User: The target is the transglycosylase SLT domain-containing protein from a Verrucomicrobiota bacterium.

Target sequence: MAQKNFGKQIAAAVEGTHYSVDHIYGIACQETAYFWLRLIDKLSAEDVCARCVLDASGDAPNTTRKAFPTDTKAFRNEYGNERTDPLIEEEANKTRVLRGYSRKNWVYKGYGLFQYDLQFIRVDPDFFFQKQWYCFDACLERVMRELRGTWARHGNIFEAIRAYNGAGHRAAVYAQNESRIRALPET

Starting binder: MEDFLELQLRAVRAIRNSDVDPEVLDDFLDASEVVSRLAKYSSDPSDEAYREALEELERTVDDLERRR

Predicted structure:
């Protein structure tokens, strides 16, 4: 589905860069395939993008975040109830219900097929508040922007992709023994 | 041992070019989710849990590629 629906946009986006189409597919697979590949026959392409609202870091037990928002309370303190409640009920909880999870009072931190992180909300508020992650091209634009940045810093394809992945790591880092992390199934 | 992205690239190629046994695909997706969660919540690539999860992911990717 993703290749058939988005392959031309991806090919255009990587043209003239040091990244291949496969790098972009791999990132999408790495970030969200465990969620949407099981649902690909049940959801339209647009609905797949819309429902890619994931990442309970900072709120789920035994998790933390280094980047704003550190948790839902921090987000709500900054943006208020009218901006927070829809991200919880109309977005995070819709994904949780599709996955068979109970509802929670959590703002999720990853948005869209490539999991653009909520840490960018202060500089890119419309992406989140105007639901731009529903649109594949908006998601693609953000992941390509991040990848261009890491390429500029590292000048090496392996290091640039590793730095892209490490940014997500540092935003949501918590060190737990393996048994506790593996026991967090509904995040 | 290959890193998380390299394993995902192999998986993408295997899935793109053939019909995959749904059970094999489910095993890959389960393993991929475990690594994804550990990558978000662990800061140390030498973490034993992370390495064990990567090993399991690699086994599922091997299965995807065999087409058996």
């Amino acid at each position: 589905m993703a290749q058939k629906n988005f392959g031309k946009q991806i090919a255009a986006a990587v043209e003239g860069t040091h990244y291949s189409v496969d790098h972009i597919y791999g990132i999408a697979c790495q970030e969200t395939a465990y969620f949407w590949l099981r649902l690909i026959d049940k959801l339209s392409a647009e609905d797949v993008c819309a429902r890619c609202v994931l990442d309970a870091s900072g709120d789920a037990p035994n998790t933390t975040r280094k980047a704003f928002p550190t948790d839902t309370k921090a987000f709500r303190n900054e943006y208020g109830n009218e901006r927070t409640d829809p991200l919880i009920e109309e977005e995070a909880n819709k994904t949780r219900v599709l996955r068979g999870y109970s509802r929670k009072n959590w703002v999720y931190k990853g948005y869209g097929l490539f999991q653009y992180d909520l840490q960018f909300i202060r500089v890119d508020p419309d992406f989140f508040f105007q639901k731009q992650w529903y649109c594949f091209d908006a998601c693609l634009e953000r992941v390509m922007r991040e990848l261009r940045g890491t390429w500029a810093r590292h000048g090496n394809i392996f290091e640039a992709i590793r730095a892209y992945n490490g940014a997500g790591h540092r935003a949501a880092v918590y060190a737990q023994n393996e048994s506790r992390i593996r026991a967090l199934p509904e995040t | 041992m290959e890193d998380f992205l390299e394993l995902q690239l192999r998986a993408v190629r295997a899935i793109r070019n053939s019909d995959v046994d749904p059970e094999v695909l489910d095993d890959f997706l389960d393993a991929s989710e475990v690594v994804s969660r550990l990558a978000k919540y662990s800061s140390d690539p030498s973490d034993e849990a992370y390495r064990e999860a990567l090993e399991e992911l690699e086994r599922t990717v091997d299965d995807l590629e065999r087409r058996r």

Advisor: The structures and outcomes discussed here are predictions from a model, and real binding may differ.

User: The first mutant has Q8I and L29W in the binder. Q8 rests on the target's C29 and Q30, and L29 on its A33, Y34, L37 and R38. How does it fare?

Advisor: It ranks far lower than the starting design, which remains the parent. No reliable pose emerges. Tryptophan may be too bulky for leucine's site, though Q8I could also be responsible.

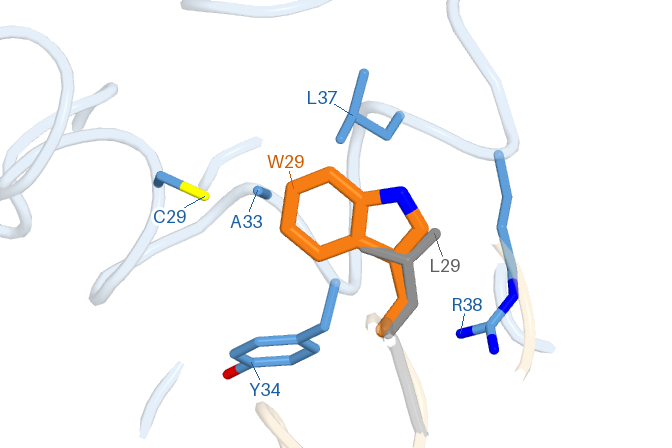
L29W laid onto the parent's pose near target A33, Y34, L37 and R38, with the old side chain gray, the new one orange and the target blue. These views use one predicted model apiece and draw its polar contacts as dashes; the text counts only contacts that most of the models share.

User: What about F4L, E6F, Q8S and R37S? F4 and Q8 touch target Q30, E6 grazes F158, and R37 hydrogen-bonds to P185 and T187 near positively charged R99.

Advisor: The rank is about the same, so the parent stays. In a shifted pose, L4 and S8 keep the old contacts, F6 finds no steady partner, and S37 only brushes target L184 and T187. Relief from charge repulsion may offset the lost hydrogen bonds.

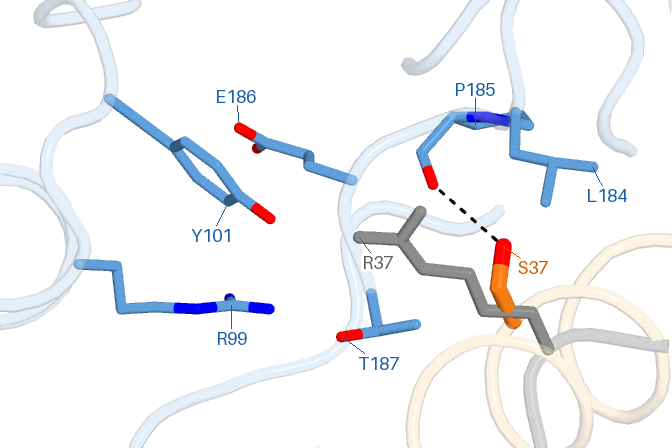
R37S with target R99, L184, P185 and T187.

User: Next come L5I, R13Y, R16I and D30S. L5 lies against target G26 and I161, both arginines pair with D22, and D30 pairs with R38.

Advisor: This mutant is predicted to bind worse and is dropped. Its placement is uncertain, but removing salt bridges from two binder helices at once is a plausible cause.

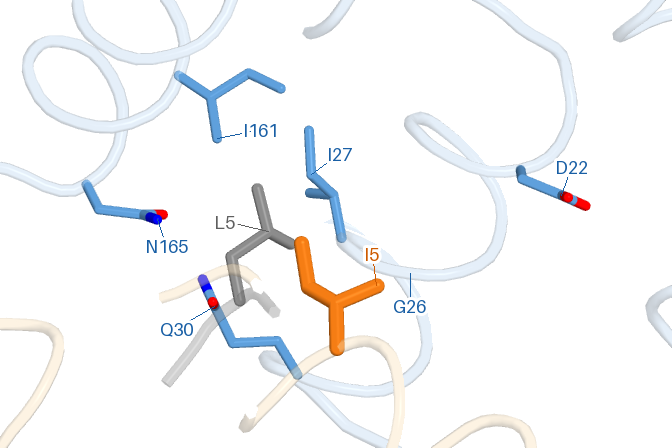
L5I with target G26, I27, Q30 and I161.

User: And L9Y, R37N, A39I and P45K? L9 covers target D22 and H23, R37 bonds to P185 and T187, A39 has a backbone hydrogen bond with H169, and P45 has no steady partner.

Advisor: Predicted affinity is essentially unchanged, as is the parent. The pose shifts, with Y9 also reaching target G26, N37 settling on L184, I39 skimming H169 and K45 staying free. The arginine at binder position 37 again appears dispensable.

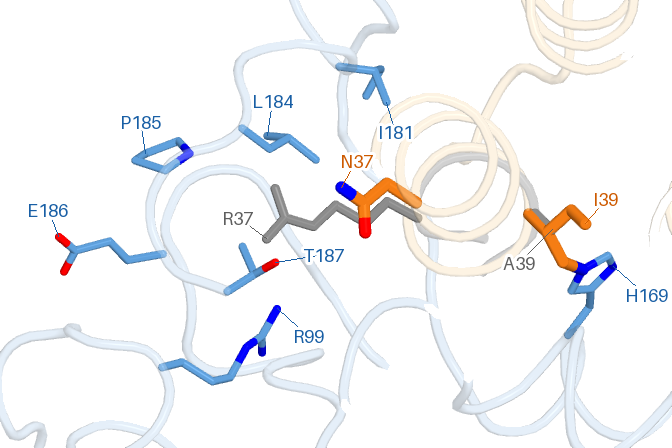
R37N and A39I with target H169, L184, P185 and T187.

User: Suppose the substitutions are V12H, E33V and R37I. V12 sits on target Y25 and C29, E33 touches Y34 and pairs with R99, and R37 holds P185 and T187.

Advisor: That is inferior by the score and goes no further. The model cannot place it with confidence. Histidine may crowd valine's site, and valine cannot replace glutamate's salt bridge.

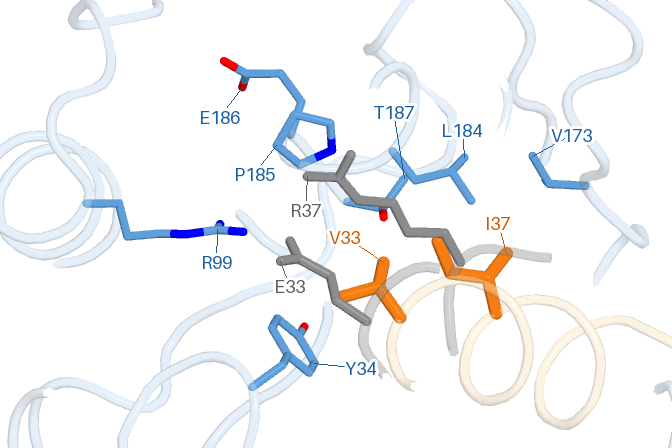
R37I and E33V with target Y34, R99, P185 and T187.

User: How about R16E, L29V and E33R? R16 pairs with target D22, L29 nestles among A33, Y34, L37 and R38, and E33 pairs with R99.

Advisor: It is a predicted loss, so the parent stands. Without a dependable pose the cause is uncertain, but both charge reversals would turn attraction into repulsion, and valine may underfill leucine's site.

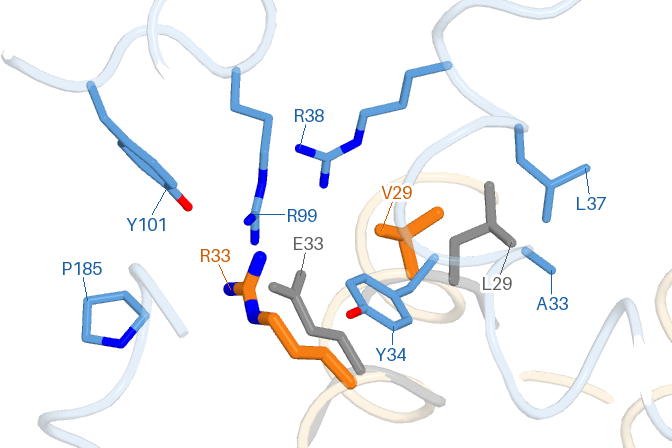
L29V and E33R with target A33, Y34, L37, R38 and R99.

User: What happens with L5Y and Q8S? L5 contacts target G26 and I161, and Q8 contacts C29 and Q30.

Advisor: The predicted gain is large, and this becomes the parent. Y5 spreads across target G26, I27, Q30, F158 and I161 and hydrogen-bonds to the backbone of H23. S8 keeps glutamine's contacts, while binder D3 gains a salt bridge to target R162. The ring probably fills space that leucine leaves empty, with its hydroxyl as an anchor, although neither substitution is tested alone.

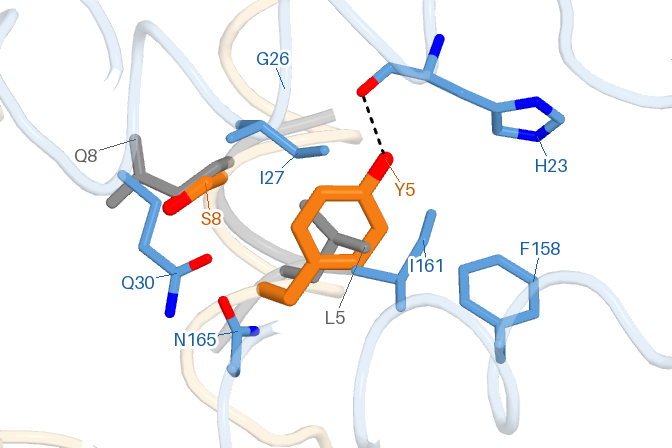
L5Y and Q8S with target H23, G26, I27, Q30, F158 and I161.

User: Now take V12A and E48P. V12 leans on target Y25 and C29, while E48 has no lasting contact.

Advisor: The pair ranks higher and is carried forward. A12 keeps both partners, P48 stays off the target, and binder K40 pairs with target D55. Alanine may fit more comfortably and favors a helix, while proline may steady the start of the binder's third helix.

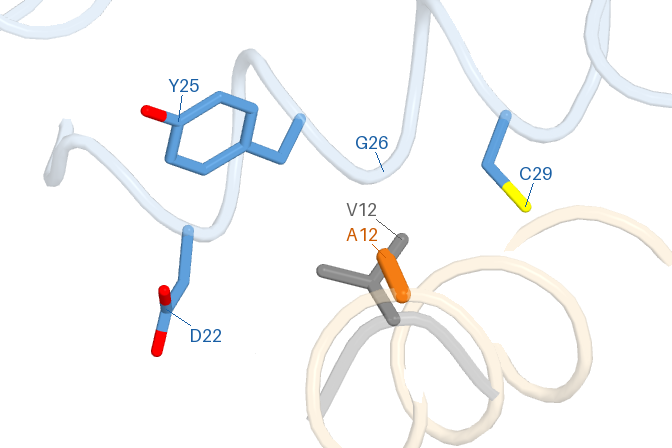
V12A with target Y25 and C29.

User: What of S43V and P45V in the binder's loop? S43 grazes target H169 and Y174, and P45 touches nothing consistently.

Advisor: The score shows no real difference, and neither is kept. The valines find no steady partners, which may explain the lack of benefit. Binder E52 loses its salt bridge to target R182 at no evident cost.

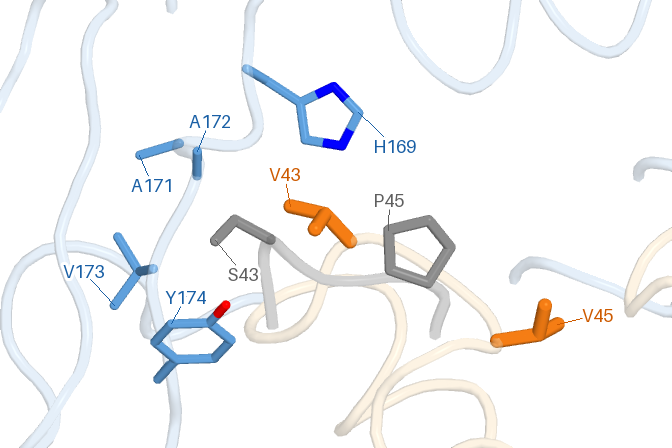
S43V and P45V with target H169 and Y174.

User: And Y41R with S42G? Y41 lies on target S57 and T63 and hydrogen-bonds to the backbones of A56 and A175. S42 brushes H169, A175 and I181.

Advisor: It is predicted to bind about as well, so the parent holds. R41 only skims target N62 and T63, and G42 has no steady contact. The contacts do not explain why losing the tyrosine costs so little.

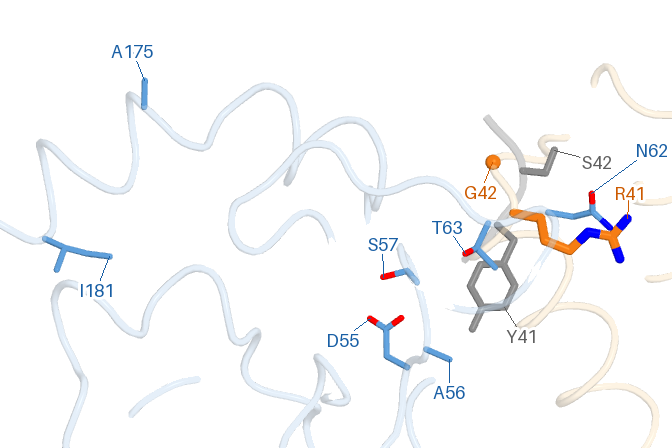
Y41R and S42G with target A56, S57, N62, T63 and A175.

User: Consider E33P and L38I. E33 touches target Y34 and pairs with R99, and L38 rests on I181.

Advisor: Predicted affinity is much lower, and the mutant is discarded. No trustworthy pose is found. Proline removes the charge and probably disrupts the binder's second helix, though isoleucine may contribute.

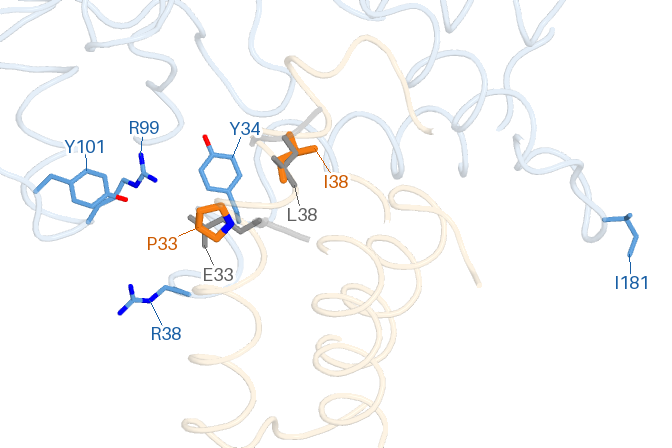
E33P and L38I with target Y34, R99 and I181.

User: What about S36N, A39S, S42G and D47S? S36 touches target Y34, A39 has its backbone bond with H169, S42 brushes A175 and nearby residues, and D47 sits against E178.

Advisor: This mutant is superior by the score and takes over as parent. N36 keeps target Y34 and adds hydrogen bonds to the backbone of Q30 and E31. S39 grazes H169, and G42 and S47 lack steady partners. Asparagine's longer reach and the removal of an acid beside target E178 are both plausible reasons.

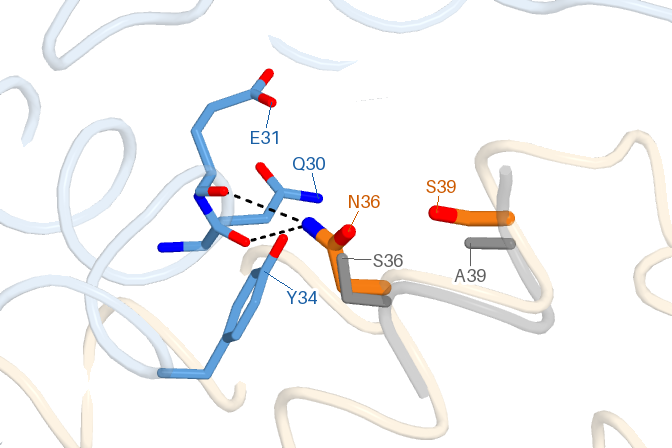
S36N and A39S with target Q30, E31 and Y34.

User: How do R13I, S43V and R67N do? R13 forms a salt bridge with target D22, S43 now grazes A175, and R67 has no steady contact.

Advisor: They are predicted to bind better together, and all are kept. I13 still touches target D22 without the salt bridge, N67 stays free, and V43 lies against E178 and I181. That valine finds no partner in the earlier parent, so the altered loop, now with G42, may position it better. Its share of the gain is unknown.

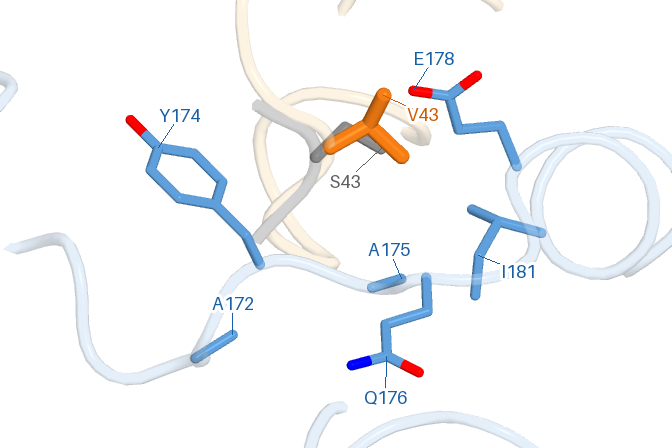
S43V with target A175, E178 and I181.

User: Then there are D3L and S8D. D3 pairs with target R162, and S8 touches Q30.

Advisor: The result is a large predicted loss, leaving the parent in place. L3 has no steady contact, and D8 lies on target C29 and Q30. Binder Y5 and E6 lose target F158, and E6 also loses R162. Removing the acidic anchor may loosen this end of the helix, and a partly buried D8 could add a penalty.

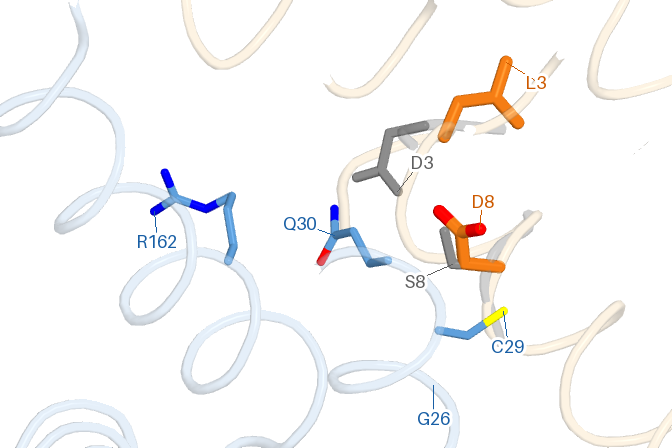
S8D and D3L with target C29, Q30 and R162.

User: And D3M with L29Y? D3 has that bridge to target R162, and L29 fits among A33, Y34, L37 and R38.

Advisor: This ranks far below the parent and is set aside. M3 has no steady partner, and Y29 misses target A33. Binder E2 picks up target R162, yet the same contacts of binder Y5 and E6 vanish. That shared pattern suggests D3 helps seat the first helix, though Y29 may also fit poorly.

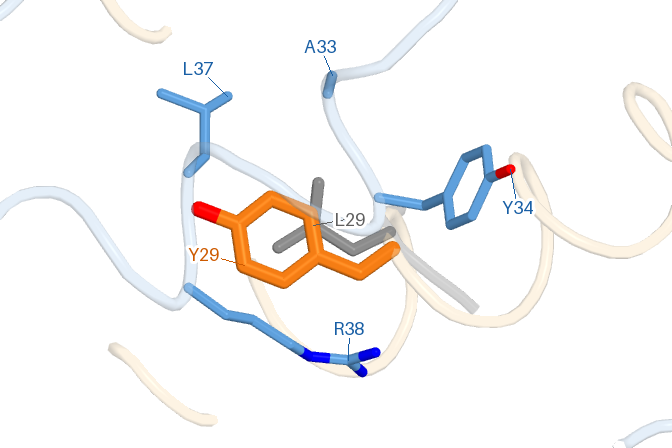
L29Y with target A33, Y34, L37 and R38.

User: What about F28L, Y41K and V43I? F28 touches target C29, and V43 touches E178 and I181. Y41 now hydrogen-bonds to A56 and T187 and rests on S57, T63 and I181.

Advisor: Predicted affinity is lower, so the parent is retained. L28 and I43 lose steady contact, and K41 merely brushes target N62, T63 and T64. The combined loss of packing is the likely cause. Since the mutant with Y41R holds level, losing the tyrosine need not be the explanation.

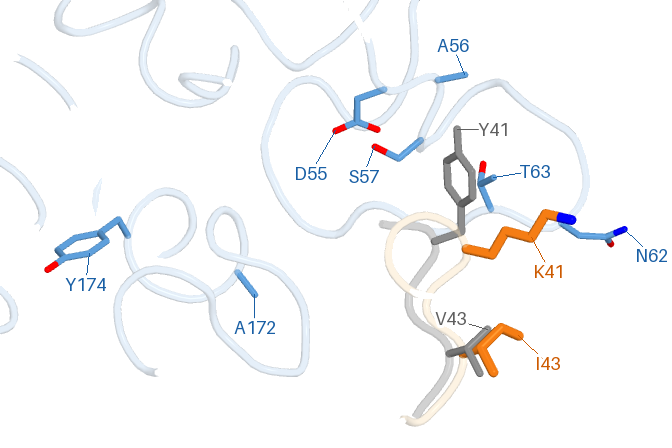
Y41K and V43I with target A56, S57, N62 and T63.

User: How about S8G, A12T and A49V? S8 contacts target Q30, A12 contacts Y25 and C29, and A49 contacts E178.

Advisor: It is far inferior by the score and is not adopted. G8 only grazes target C29, T12 keeps just Y25, and V49 moves to I181 and R182. Binder I13 also loses target D22. Glycine and threonine both favor helices less than the residues they replace, so the first helix may sit less well.

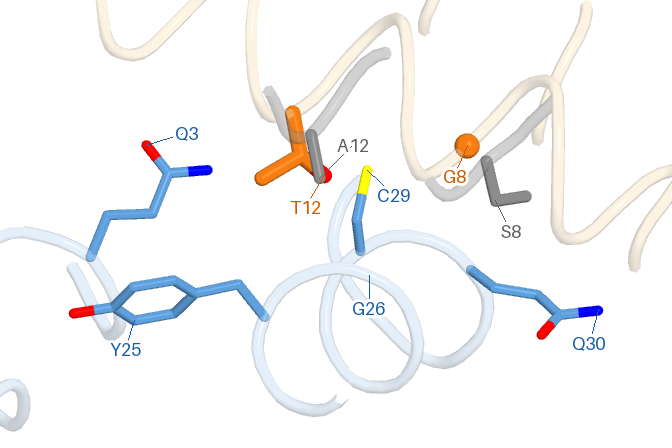
A12T and S8G with target Y25, C29 and Q30.

User: Which design is best overall?

Advisor: The best carries L5Y, Q8S, V12A, R13I, S36N, A39S, S42G, S43V, D47S, E48P and R67N. It ranks far higher than the start, and its interface is predicted with confidence.

Final binder: MEDFYELSLRAAIAIRNSDVDPEVLDDFLDASEVVNRLSKYGVDPSSPAYREALEELERTVDDLERNR

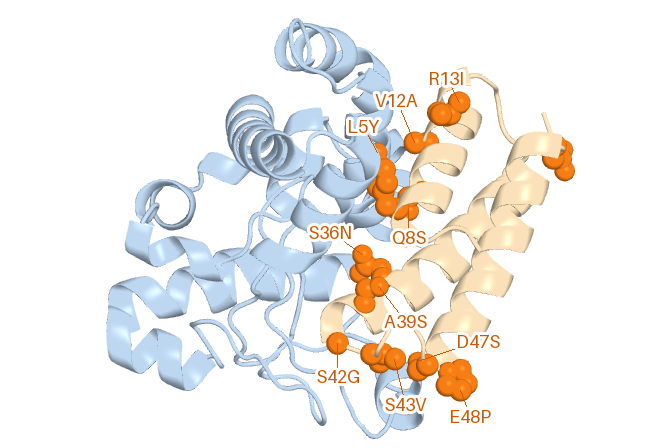
The final complex, with the target pale blue, the binder pale orange and side chains that differ from the start as orange spheres.

User: What does this target want from a binder?

Advisor: With the caveat that substitutions always come in groups, the predictions favor a first helix with tyrosine at position 5, reaching target H23, F158 and I161. Small residues, S8 and A12, suit the target surface around Y25, C29 and Q30. Charges should complement the target's: binder D3 and E6 for its R162, R16 for its D22, D26 and D30 for its R38, and E33 for its R99.

Along the binder's second helix, they favor leucine at 29 against target A33, Y34, L37 and R38, and asparagine at 36 to reach the backbone of target Q30 and E31. In the following loop, they favor valine at 43 against target I181, at least alongside G42, and a neutral residue at 47 near target E178. Binder R13 and R37 appear replaceable, and Y41 may matter less than its broad contact suggests.

The predictions argue against hydrophobic residues at binder position 3, resizing L29, reversing paired charges, and putting proline or glycine within the contacting helices.